Researcher: The target is an SRPBCC family protein from Actinomycetes: MPGQPPSVAASDKQVTEPVLEDGIEIDAPIDRVWALVKDVRRMPDWSPQVRSTRLRSGYLEIASGAQFTSLNSEAGLDWTTHGEIVRCTAERELAFRIEENWVIWSFLLERTESGGTRLTQRRETPDGISPLSKKLTETYLGGYEAFTASMRAGMRQTLENIKAEAERGGSI

The starting design is a 78-residue minibinder: MKRYSKEQLYKIKKIVVQAYQVMGNTGKSPSEILEKLNKPNLTEEEVREILKEIFVKYFFLDEKEAEKAIDQILKDVE

Where do they meet?

Modeller: The binder's first helix lies against target Leu77, Trp79, Leu136, Tyr140 and Leu141. Its loops and other helices reach target Gln49, Glu74, Ala75 and the helical stretch from Ala146 to Asn161. All structures and binding effects here are computed, not measured.

Researcher: Are the binder mutations Thr26 to Val and Ala69 to Lys together predicted to strengthen or weaken binding?

Modeller: Neither; predicted binding stays about the same. Loop residue Val26 meets target Trp105 and Gly154, and Lys69 in helix 4 adds hydrogen bonds to the target backbone at Glu138 and Leu141. Contacts lost by binder Gln18 and Tyr20 may offset this.

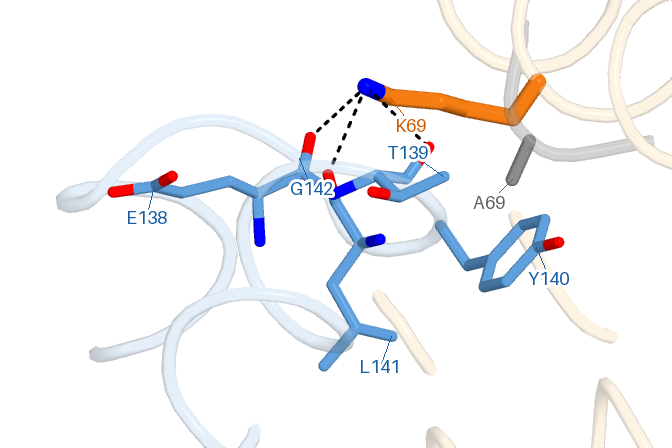
Ala69 to Lys near target Glu138, Tyr140 and Leu141, with the old side chain gray, the new orange and target residues blue. Each close-up shows one of several predicted models, with close polar atoms joined by dashes; the text counts only contacts that most of the models share.

Researcher: Does Phe60 to Lys with Leu61 to Tyr gain or lose affinity?

Modeller: It loses predicted affinity. In this loop, Tyr61 adds a hydrogen bond to target Leu141's backbone, but Lys60 gives up target Ser150 and Gly154, keeping only Ala153. Either mutation could be responsible.

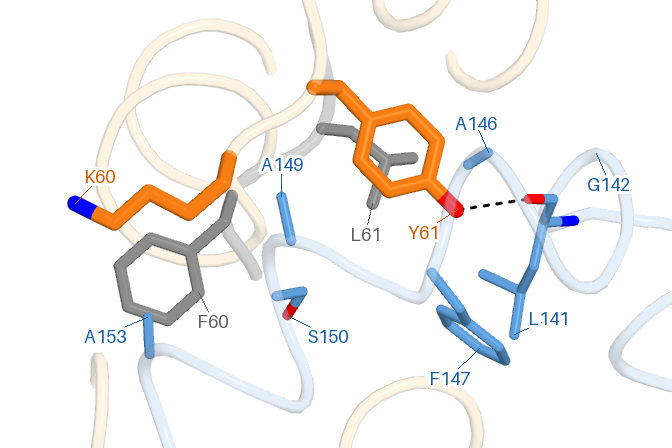
Phe60 to Lys and Leu61 to Tyr near target Leu141, Ser150 and Ala153.

Researcher: How does Glu35 to Phe affect the bound state?

Modeller: The modelled bound state is essentially unaltered. Glu35 in helix 2 rests against target Ala75, which the ring only grazes, suggesting that this contact matters little.

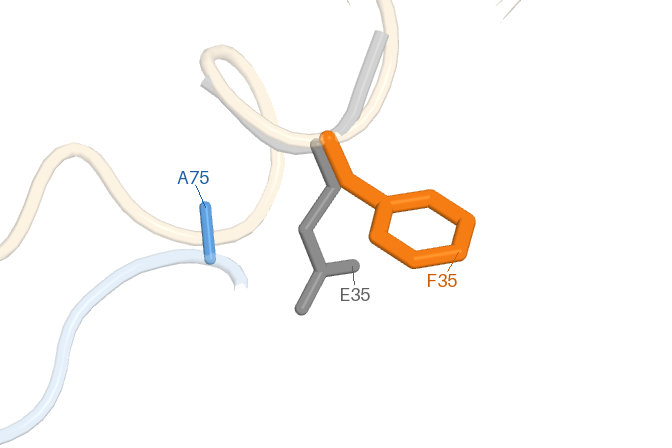
Glu35 to Phe near target Ala75.

Researcher: Give me a call on Tyr20 to Gln: keep, cut, or indifferent?

Modeller: Keep; predicted binding improves. This helix 1 position loses target Trp79 and its hydrogen bond to Gln49, but still touches Gln49 and bonds to Glu74. A slimmer polar side chain may fit better beside these polar target residues. This candidate becomes the working design.

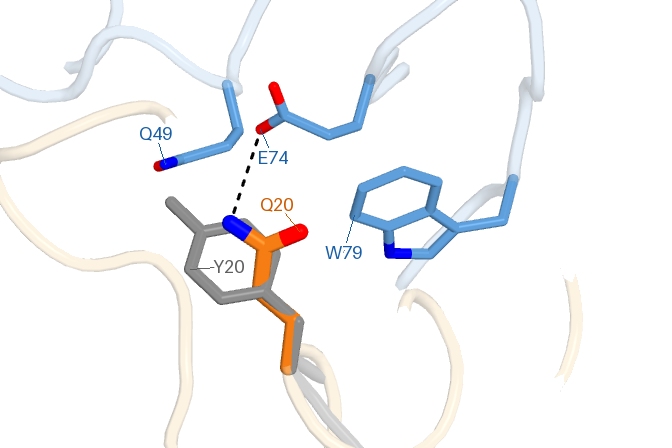
Tyr20 to Gln near target Gln49, Glu74 and Trp79.

Researcher: Suppose Val22 to Ile were introduced. What would happen?

Modeller: Binding is expected to weaken. Val22 in helix 1 nestles among target Ser133, Leu136, Leu141 and Phe147. Isoleucine loses the Phe147 contact despite being larger, so the space may be too tight.

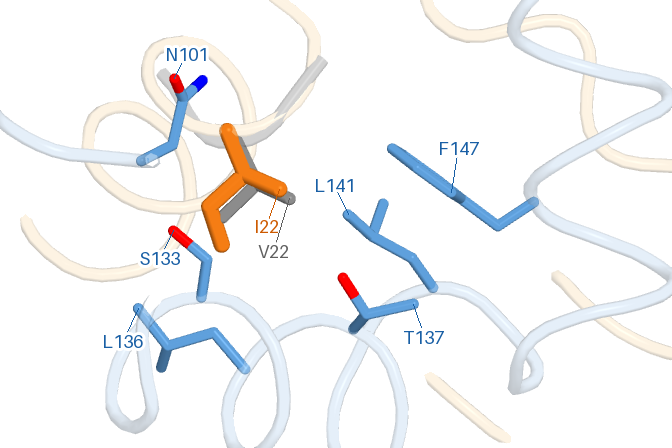
Val22 to Ile near target Ser133, Leu136, Leu141 and Phe147.

Researcher: Is the interaction likely to be reinforced by Phe60 to Gly?

Modeller: No, it is predicted to stay much as it is. The ring's packing against target Ser150, Ala153 and Gly154 goes, but binder Thr26 and Gly27 pick up target Gly154, perhaps compensating.

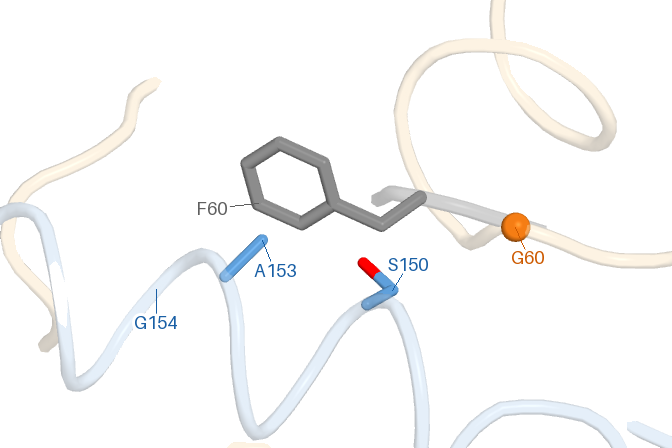
Phe60 to Gly near target Ser150, Ala153 and Gly154.

Researcher: Does Ala19 to Val with Glu35 to Asn strengthen or weaken binding?

Modeller: It is predicted to strengthen it, and both mutations join the working design. Val19 in helix 1 keeps target Leu141 and reaches Tyr140, while Asn35 stays against target Ala75. Fuller hydrophobic packing is a plausible cause, though neither mutation appears alone.

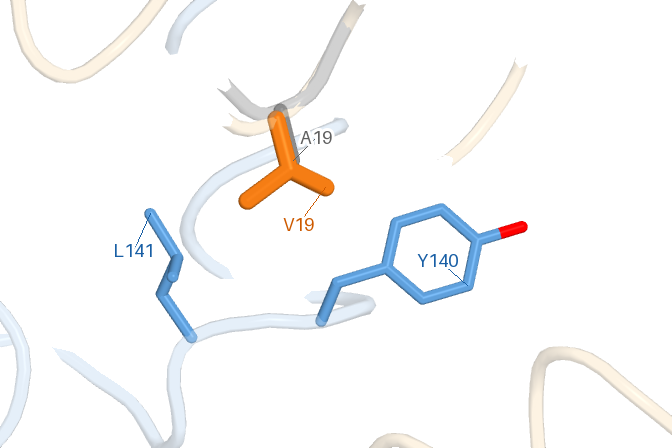
Ala19 to Val near target Tyr140 and Leu141.

Researcher: Does Gly27 to Asp gain or lose affinity?

Modeller: It loses predicted affinity. The loop glycine bonds to target Asn161 through its backbone, whereas aspartate bonds to both Gln157 and Asn161. Those richer contacts don't explain the loss; the loop may need glycine's backbone freedom.

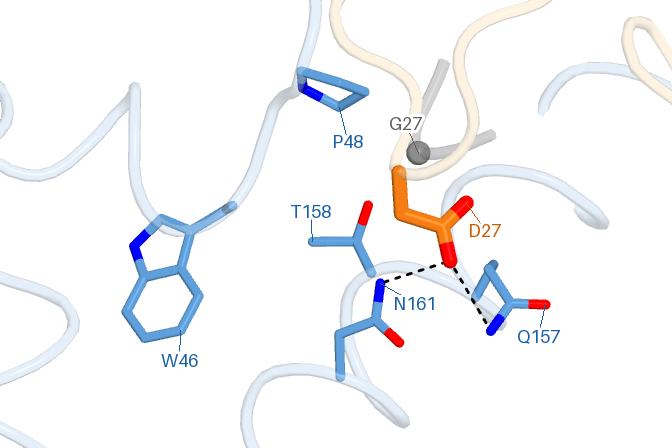
Gly27 to Asp near target Gln157 and Asn161.

Researcher: How would you characterise the impact of Gln18 to Ala?

Modeller: The computed bound state is about as stable as before. In the working design this helix 1 glutamine only brushes target Leu136, as does alanine, so there seems little to lose.

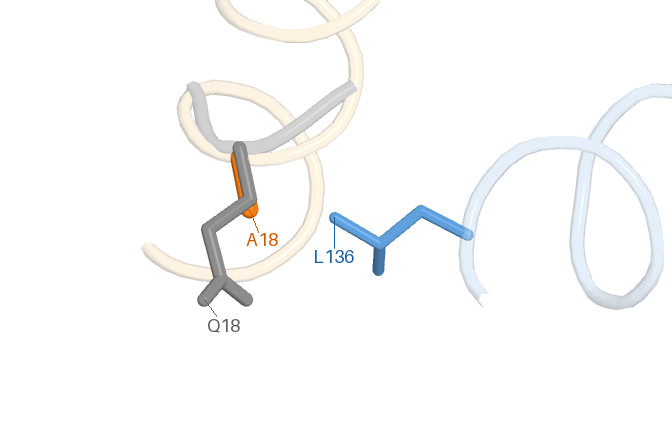
Gln18 to Ala near target Leu136.

Researcher: Phe60 to Tyr: keep, cut, or indifferent?

Modeller: Keep; predicted binding improves, so Tyr60 enters the working design. It retains target Ala153 and Gly154 and adds packing and a hydrogen bond with Ser150. That bond uses the binder's backbone rather than the new hydroxyl, suggesting a better-seated loop.

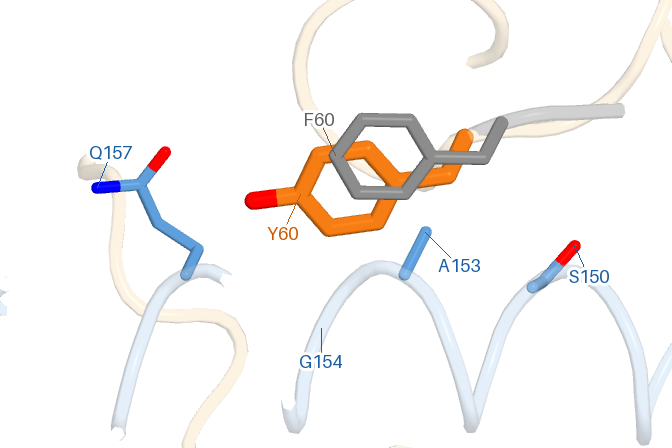
Phe60 to Tyr near target Ser150, Ala153 and Gly154.

Researcher: Suppose Leu34 to Gln and Phe59 to Tyr came in together?

Modeller: Binding is expected to weaken greatly. Gln34 in helix 2 keeps target Ala75 and adds a bond to Gly76's backbone. Position 59 in helix 3 trades its backbone bond to target Ser150 for a bond to Glu74, while binder Gln20 loses its own bond there. The pair may disrupt this polar network.

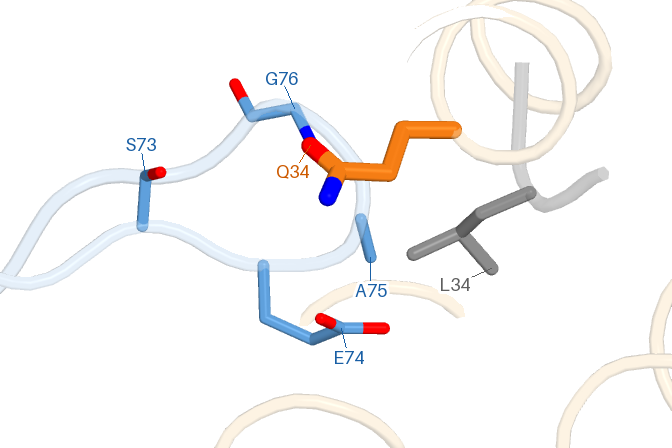
Leu34 to Gln near target Glu74, Ala75 and Gly76.

Researcher: Would Asn35 to Val with Tyr60 to Phe reinforce the interaction?

Modeller: No, the prediction is that they undermine it. Val35 still touches target Ala75, but Phe60 lets go of target Ser150. That fits tyrosine's earlier advantage, although valine may contribute too.

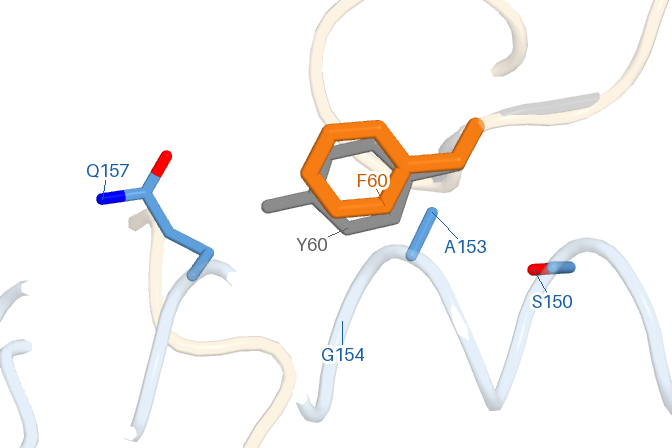
Tyr60 to Phe near target Ser150, Ala153 and Gly154.

Researcher: Does Phe59 to Trp strengthen or weaken binding?

Modeller: It is predicted to weaken it. The backbone bond to target Ser150 survives, but binder Gln20 and Asn25 lose hydrogen bonds to target Gln49 and Thr158, respectively. The bigger ring may displace other parts of the binder.

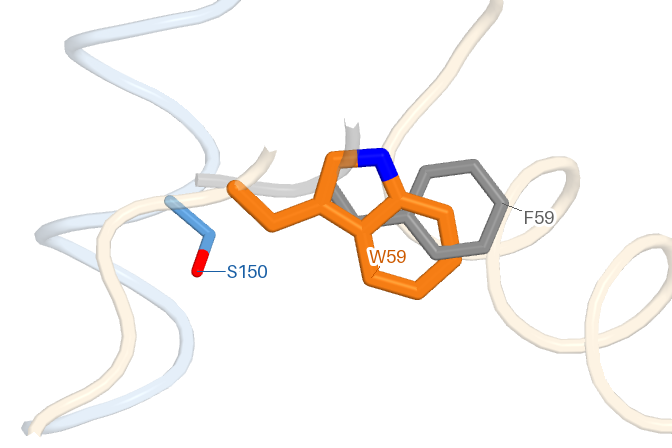
Phe59 to Trp near target Ser150.

Researcher: Does Val17 to Ile with Glu65 to Ser gain or lose affinity?

Modeller: Neither; predicted affinity is conserved. Ile17 in helix 1 keeps target Leu77 and Trp79 and adds Glu74, while the shorter Ser65 in helix 4 mostly withdraws from target Ala146. The effects may be small or may cancel.

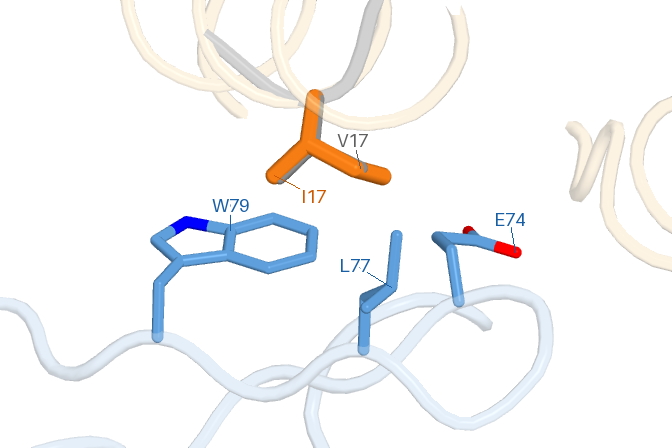
Val17 to Ile near target Glu74, Leu77 and Trp79.

Researcher: What does Val19 to Ile do to the bound state?

Modeller: Its modelled stability hardly changes. Both side chains lie against target Tyr140 and Leu141, and the extra carbon finds no new partner.

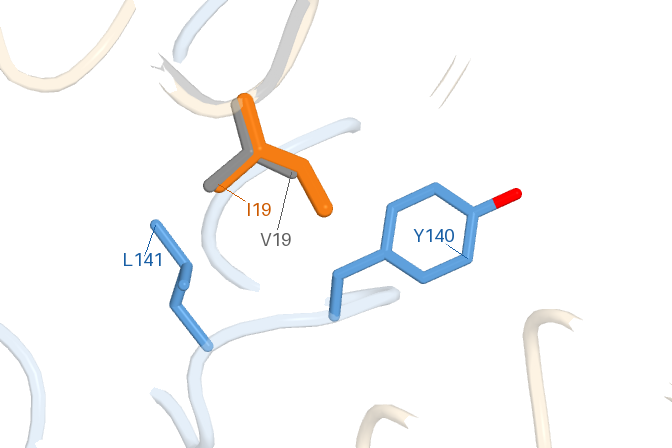
Val19 to Ile near target Tyr140 and Leu141.

Researcher: Your call on Gln20 to Trp: keep, cut, or indifferent?

Modeller: Cut; predicted binding worsens sharply. Tryptophan touches target Gln49 and Glu74 but loses glutamine's hydrogen bonds to them, and binder Asn25 loses its bonds to target Ser47 and Thr158. A bulky indole apparently cannot replace an amide that both donates and accepts hydrogen bonds.

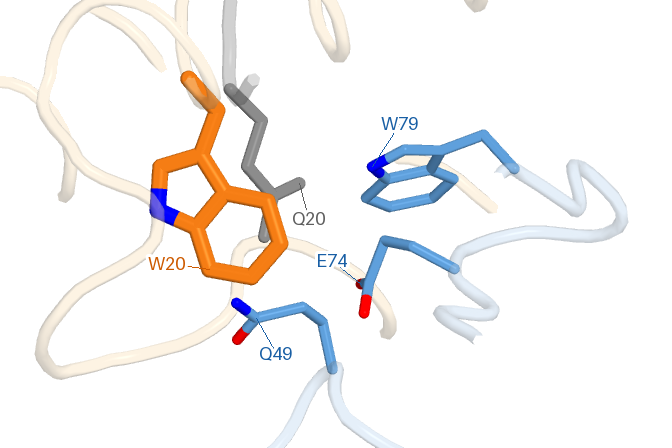
Gln20 to Trp near target Gln49, Glu74 and Trp79.

Researcher: Which design comes out best overall?

Modeller: The one carrying Ala19 to Val, Tyr20 to Gln, Glu35 to Asn and Phe60 to Tyr. It is predicted to bind far better than the start, with a confidently modelled interface: MKRYSKEQLYKIKKIVVQVQQVMGNTGKSPSEILNKLNKPNLTEEEVREILKEIFVKYFYLDEKEAEKAIDQILKDVE

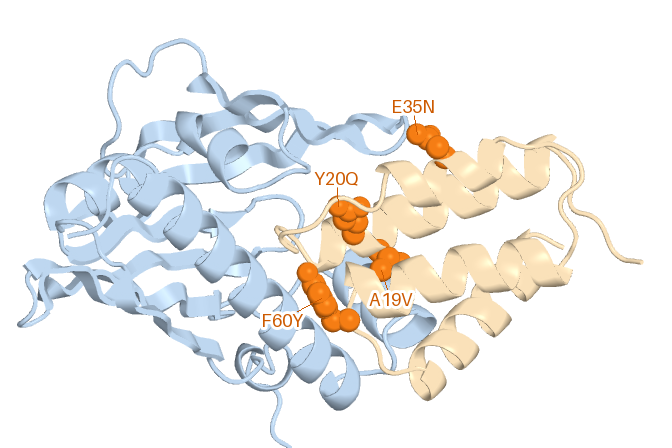
The final complex, with the target pale blue, the binder pale orange and side chains that differ from the start as orange spheres.

Researcher: What does this target want from a binder?

Modeller: The predictions favor compact hydrophobic side chains along helix 1: binder Val17 against target Leu77 and Trp79, binder Val19 against target Tyr140 and Leu141, and binder Val22 against target Leu136 and Phe147. Isoleucine is tolerated at 19 but not at 22.

They also favor glutamine at binder position 20, bonding to target Gln49 and Glu74, and tyrosine at 60, along target Ser150, Ala153 and Gly154. Binder positions 18 and 35 look more forgiving.

They disfavor large rings at binder position 20, aspartate in place of Gly27, tryptophan at 59, and the pairs Gln34 with Tyr59 and Lys60 with Tyr61. Several of these make new hydrogen bonds yet lower predicted affinity, so weigh each added contact against what it disturbs.